# Side-chain swaps in a minibinder against an F420-dependent oxidoreductase

The target is a bacterial TIGR03667 family PPOX class F420-dependent oxidoreductase, or possibly one domain of it: MSGQYRGVSRLDPGDPMAKSVSERLTSEHVAWLTTVSATGTPQTSPIWFLWNGKDILIYSLESARTRNIRSNPRVSFNFDGNGSGGDIVVIEGDASISDVSPTDEERLLYLEKYKPTMDSYGWTIDDFSKKYKVPVRIAPTKFRYW

The starting design is a 71-residue minibinder: SPREAFEQVLEAIRSGEWFEPAADDDDEFGRSLRNYLSIFRFFRERGALSEEVRARLIERLEEFERAFFGD

Computed backbone of the complex, before any changes:
């Protein structure tokens, strides 16, 4: 393991490990999101996401995930590690669902990131957009990485 | 040619005019160009192809050009 544990409220661009976290937020295609039900049950599921330098945008199905977020905004977001407990990134945050649509730039960047993956499933952009229509924002409150 | 295909996509986005691409692009370069065309089409069909969206799409396409052609 090359790095020490970090737990910070903001990523310091002068820290090489924080820079690596920022790069993974741009390049990683899948993350795991944990939401908590009204009765305290954590539920983890995979997500596609767009990092905009400040918060995380997800397009979601209406599901247990969105119901949980509406009752409890506290979430945990993590990448896969290296398989041995290293290269860890966990983000604690506040999730929200609002009536404000993502910007056209955000939609463009999200589609650029995921169009190849949509192709591998045989989905058109319209197929995806009709199904995954709930925009969710995660505002990070703590970055934990090592 | 790859250069000609790239320039066709770029011109379509600059003008806002759709063209139907040729079939038979099954390499990574051709698939990437079709992806940019699909995104362009999506915004165009929704009436959301603003000057900002067009400019950003051109910027992304030019970054793709630099990565692929090495210029």
């Amino acid at each position: 393991m090359s790095g020490q544990y970090r737990g910070v409220s903001r990523l310091d661009p002068g820290d090489p490990m924080a820079k690596s976290v920022s790069e993974r937020l741009t390049s990683e295609h899948v993350a795991w999101l944990t939401t908590v039900s009204a009765t305290g049950t954590p539920q983890t599921s995979p997500i596609w996401f767009l990092w905009n330098g400040k918060d995380i945008l997800i397009y979601s199905l209406e599901s247990a995930r969105t119901r949980n977020i509406r009752s409890n905004p506290r979430v945990s977001f993590n990448f896969d590690g290296n398989g041995s407990g290293g290269d860890i990134v966990v983000i604690e945050g506040d999730a929200s669902i609002s009536d404000v649509s993502p910007t056209d730039e955000e939609r463009l960047l999200y589609l650029e990131k995921y169009k190849p993956t949509m192709d591998s499933y045989g989905w058109t952009i319209d197929d995806f957009s009709k199904k995954y229509k709930v925009p969710v924002r995660i505002a990070p409150t703590k970055f934990r990485y090592w | 040619s790859p250069r000609e295909a790239f320039e066709q996509v770029l011109e379509a986005i600059r003008s806002g005019e759709w063209f139907e691409p040729a079939a038979d692009d099954d390499d990574e370069f051709g698939r990437s160009l079709r992806n940019y065309l699909s995104i362009f089409r999506f915004f165009r069909e929704r009436g959301a192809l603003s000057e900002e969206v067009r400019a950003r799409l051109i910027e992304r396409l030019e970054e793709f050009e630099r990565a692929f052609f090495g210029d």

The site is helical, with the target's hydrophobic L108, L109, L111 and I125 among acidic D104, E105, E112, D119 and D126 and basic R107 and K115. The binder meets it with helix 2 (N35, Y36, I39, F42, F43, R46) and helix 3 (V53, R56, L57, R60). All structures and binding effects here are computed, not measured.

The starting design is the current lead until another outperforms it. Swapped residues always belong to the binder.

## S38R/R60G

Following S38R/R60G, predicted binding is greatly reduced, and no reliable pose emerges. Glycine gives up helix 3's salt bridge to target E112 and tends to destabilize helices. Arginine at 38 could also repel target K115, which the serine only grazes.

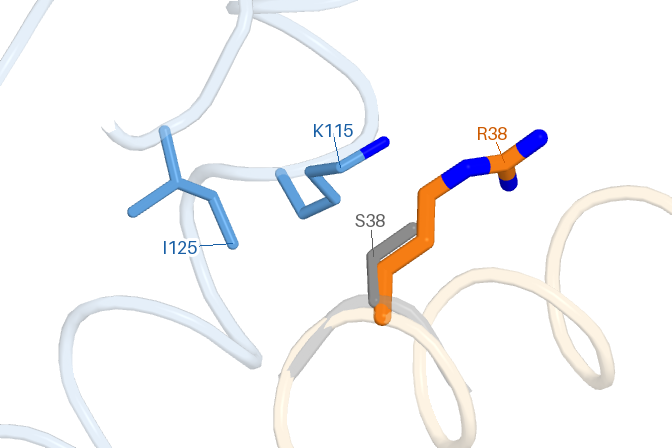
S38R overlaid on the earlier pose near K115 and I125, with the old side chain gray, the new one orange and target residues blue. These views use one predicted model apiece and draw its polar contacts as dashes; a bond that most other predictions lack is treated as absent in the text.

## F43Y/R60H

The predicted effect of F43Y/R60H on binding is strongly negative, with no dependable pose. F43 lies against target D104, R107 and L108, where an added hydroxyl may be hard to bury. Histidine, short and mostly neutral, is a poor substitute for R60's salt bridge.

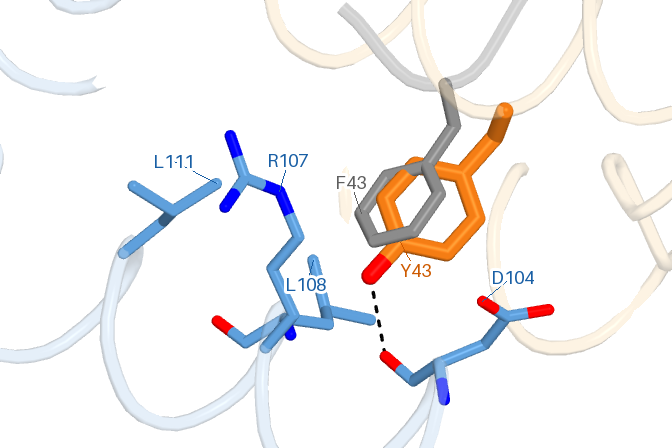
F43Y with target D104, R107, L108 and L111.

## Y36N/F42Y

Next to the current lead, the Y36N/F42Y design is predicted to bind worse. Y42 keeps phenylalanine's contacts with target L111 and I125, but the shorter N36 loses tyrosine's hydrogen bond and packing with target E112, making it the likelier cause.

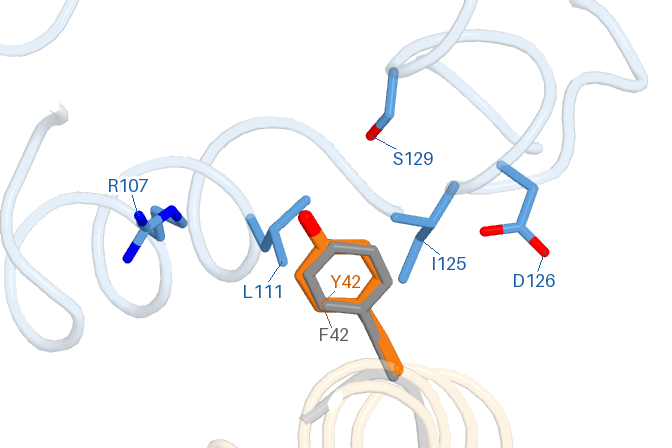
F42Y with target R107, L111, I125, D126 and S129.

## D27S/R60K

With D27S/R60K, the binder is expected to bind less strongly. Loop position 27 has no lasting target contact either way, and K60 preserves the packing and salt bridge with target E112. The contacts don't explain this drop.

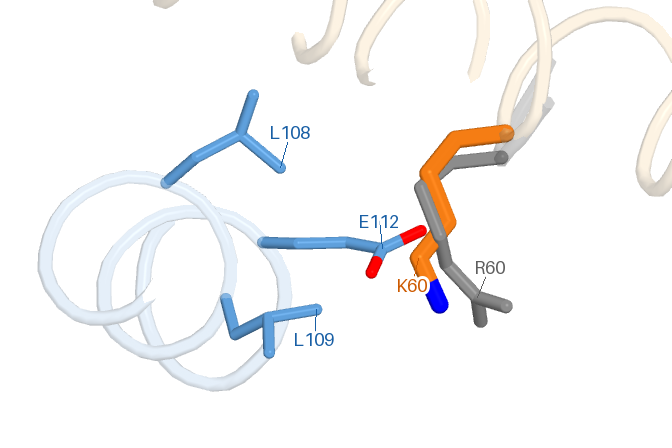
R60K with target L108, L109 and E112.

## I39V/L57K

After I39V/L57K, the modelled hold on the target is far looser, and the pose becomes uncertain. Valine shortens a side chain that rests on target L111 and E112, while lysine brings charge to a hydrophobic contact with target L108. Either could undermine the packing.

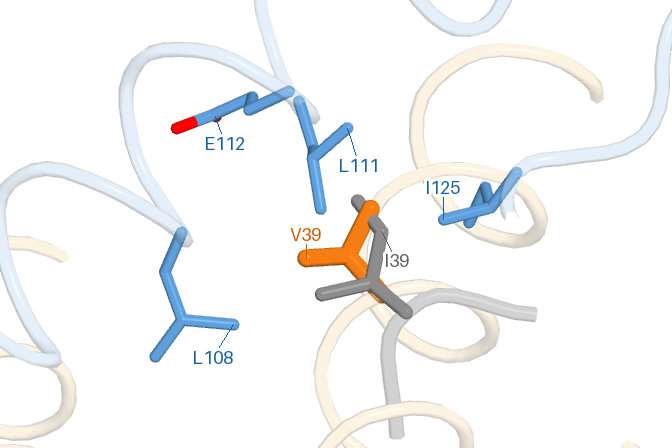
I39V with target L108, L111, E112 and I125.

## F42W/R60N

Following F42W/R60N, computed binding is reduced. The bulkier W42 leaves target L111 and I125 for R107, and N60 has a hydrogen bond to target E112 in place of the salt bridge. The binder shifts: its R31 reaches target G122 and its S32 bonds to K115, apparently not enough to offset losses that include the N35 and Y36 hydrogen bonds.

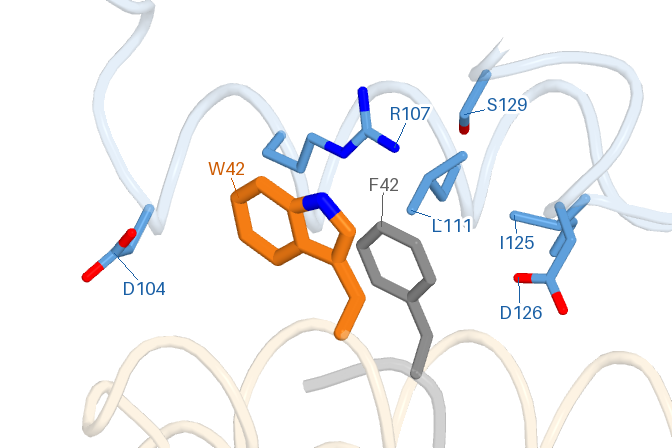
F42W with target D104, R107, L111, I125, D126 and S129.

## N35F/R56K

The computed effect of N35F/R56K is strongly negative, leaving no trustworthy pose. Phenylalanine is bulky and cannot reproduce N35's hydrogen bond to target K115. Lysine keeps the charge that pairs R56 with target E105, but offers less surface to cover L108. Either swap may be responsible.

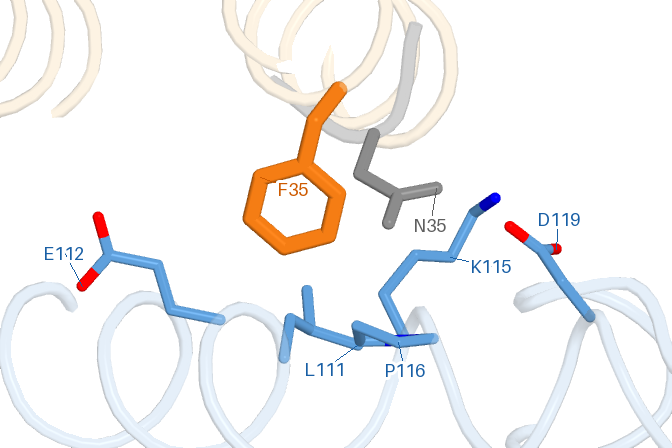
N35F with target L111, E112, K115, P116 and D119.

## N35D/R60H

Next to the current lead, N35D/R60H is predicted to bind far worse, without a settled pose. Aspartate might pair with target K115, as asparagine does, but acidic D119 is also nearby. R60H appears in an earlier steep drop too, so D35 may not be the cause.

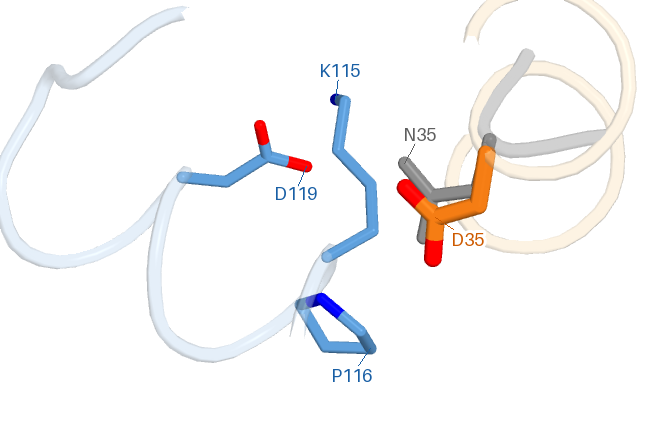
N35D overlaid on the earlier pose near target K115, P116 and D119.

## A48E/R56F

With A48E/R56F, the binder is expected to bind much more strongly. In the loop, an alanine that only brushes target D104 becomes a glutamate forming a salt bridge with R107. F56 surrenders the salt bridge to target E105, but still lies against E105 and L108 and extends to L109, plausibly because a ring suits those leucines.

Binder F42 also reaches target S129, while I39 loses E112 and L57 eases off L108. The credit can't be divided between the swaps, and both carry forward in the current lead.

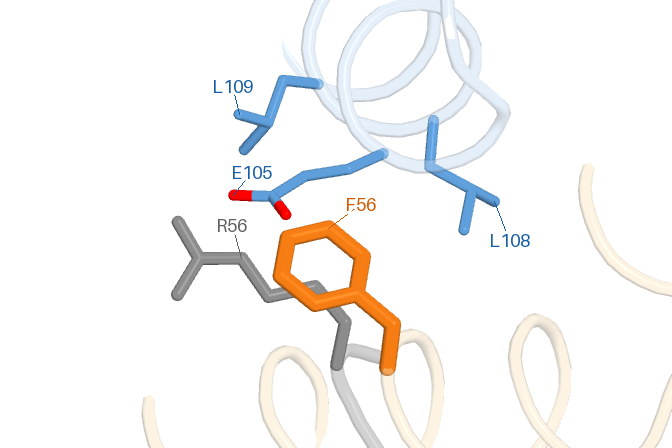
R56F with target E105, L108 and L109.

## S38D/E59R

After S38D/E59R, the binder is predicted to hold on about as tightly as the current lead. D38 adds a salt bridge to target K115 but approaches the like-charged D119, and position 59 stays off the target. Binder F43 replaces F42 on L111, and R60 loses packing on L109 and E112. Gains and losses may cancel, and neither swap is kept.

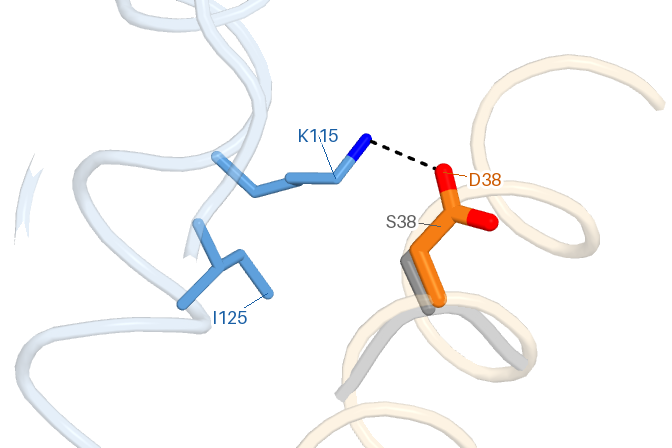
S38D with target K115 and I125.

## N35I/S50T

Following N35I/S50T, predicted binding is essentially unaltered, so the current lead stays. I35 trades the hydrogen bond to target K115 for packing on K115 and P116, suggesting that this bond is replaceable. T50 loses only serine's faint contact with target D104.

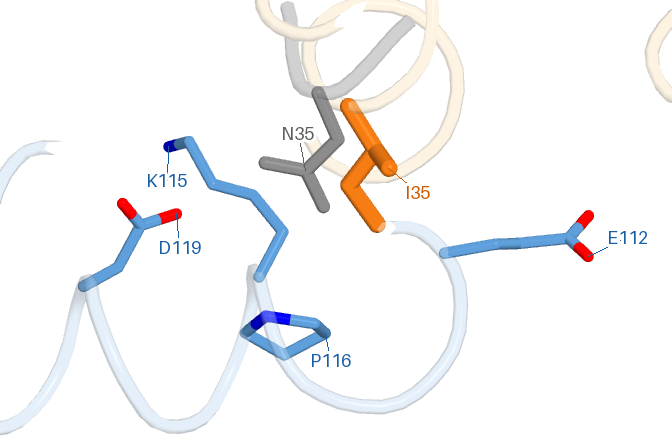
N35I with target E112, K115, P116 and D119.

## L57I/R60Q

The modelled effect of L57I/R60Q is strongly negative. I57 sits more fully against target L108 than leucine does. Neutral Q60, however, keeps only a hydrogen bond to target E112, losing the salt bridge and the packing on L109 and E112. That seems the likelier cause, though isoleucine also suits helices less well.

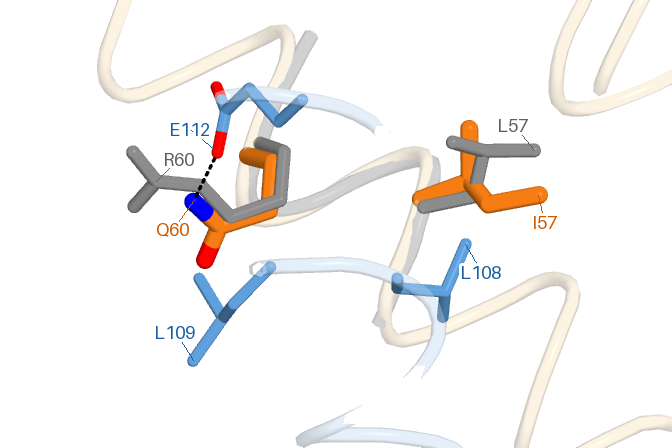
R60Q and L57I with target L108, L109 and E112.

## F43W/S50R

Next to the current lead, F43W/S50R is predicted to bind far worse. W43 adds target D104 and L111 to its contacts with R107 and L108, and R50 forms a salt bridge with D104. Yet binder F42 loses L111 and S129, and N35 loses its hydrogen bond. The extra bulk may be displacing neighbors on helix 2.

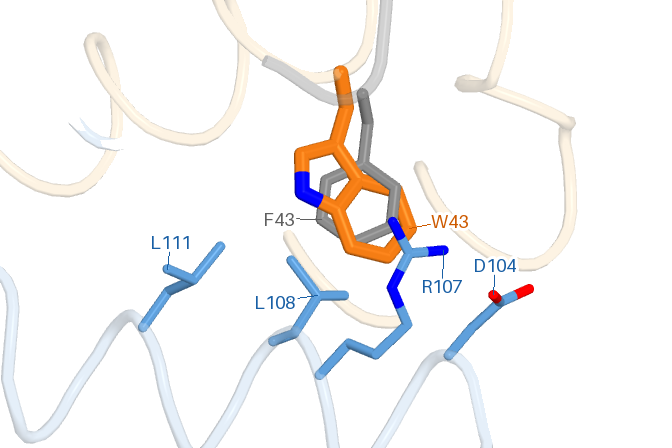
F43W with target D104, R107, L108 and L111.

## R46A/E48L

With R46A/E48L, the binder is expected to bind less strongly. In the current lead, R46 forms a salt bridge with target D126 and E48 with R107. Alanine loses touch and leucine only skims R107. New packing by binder I39, F42 and L57 apparently cannot replace those charge pairs.

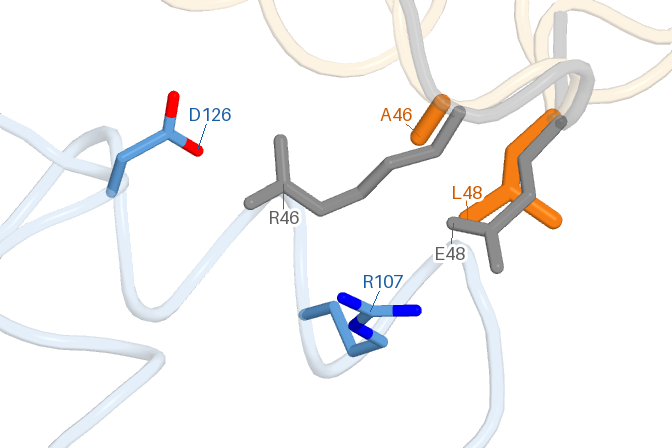
E48L and R46A with target R107 and D126.

## S38D/F64L

After S38D/F64L, the modelled hold on the target is tighter, and this design becomes the current lead. D38 again forms a salt bridge with target K115, close to D119. Binder I39 gains I125 and F43 gains L111, while F56 loses E105 and R60 loses L109.

Position 64 has no persistent target contact with either residue. Since S38D is neutral alongside E59R, the partner swap seems to matter: L64 may adjust the binder's internal packing, or R59 may have masked a benefit.

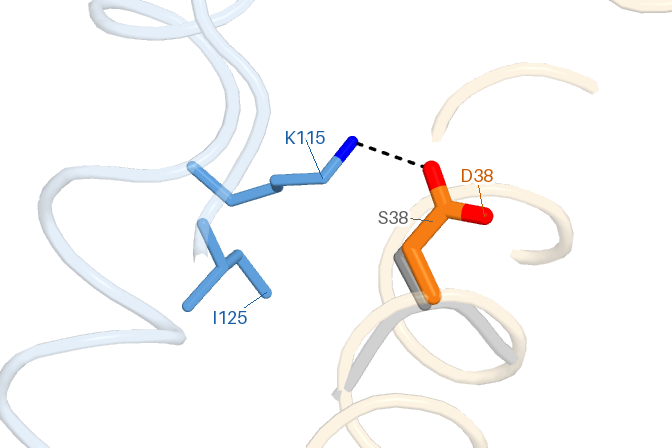
S38D with target K115 and I125.

## P21V/E65G

Following P21V/E65G, computed binding is about the same, and the current lead stays. Neither the loop position nor the helix 3 position engages the target before or after. Binder I39 loses I125 and F42 loses D126 at no evident cost.

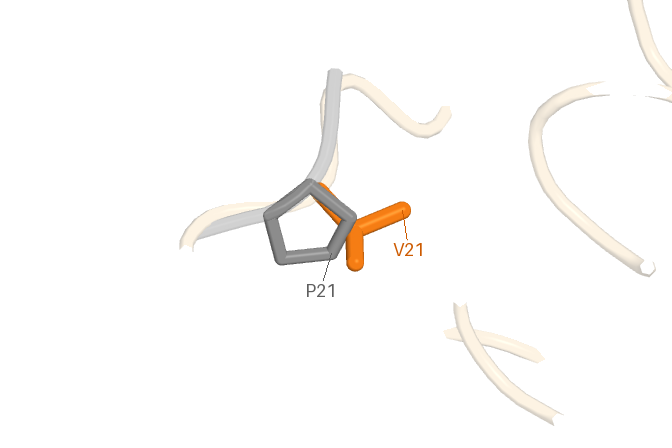
P21V, with no target residue close enough to draw.

## What this target wants from a binder

The best design overall is S38D/A48E/R56F/F64L, with a confidently modelled interface and much better predicted binding than the start: SPREAFEQVLEAIRSGEWFEPAADDDDEFGRSLRNYLDIFRFFRERGELSEEVRAFLIERLEELERAFFGD

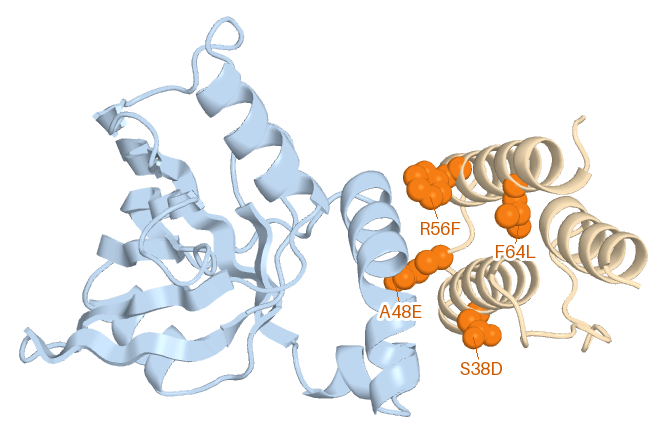
The final complex, with the target pale blue, the binder pale orange and changed side chains as orange spheres.

The predictions favor a hydrophobic center, with binder I39, F42 and F43 covering target L111 and I125, and F43, V53, F56 and L57 gathered around L108. F56 also reaches L109. Around this center they favor complementary polar groups: binder R60 and Y36 for target E112, E48 for R107, and D38 for K115. Position 35 appears to accept either asparagine or isoleucine, and a small serine at 50 hydrogen-bonds to target D104.

Because swaps come in pairs, the warnings are inferences. Every design replacing R60 is predicted to bind worse, even with lysine, as is every design putting tyrosine or tryptophan at 42 or 43. The predictions also argue against shrinking Y36 or I39, charging position 57, or removing the charges at 46 and 48 together. Above all, they favor keeping the central packing intact over adding contacts at its expense.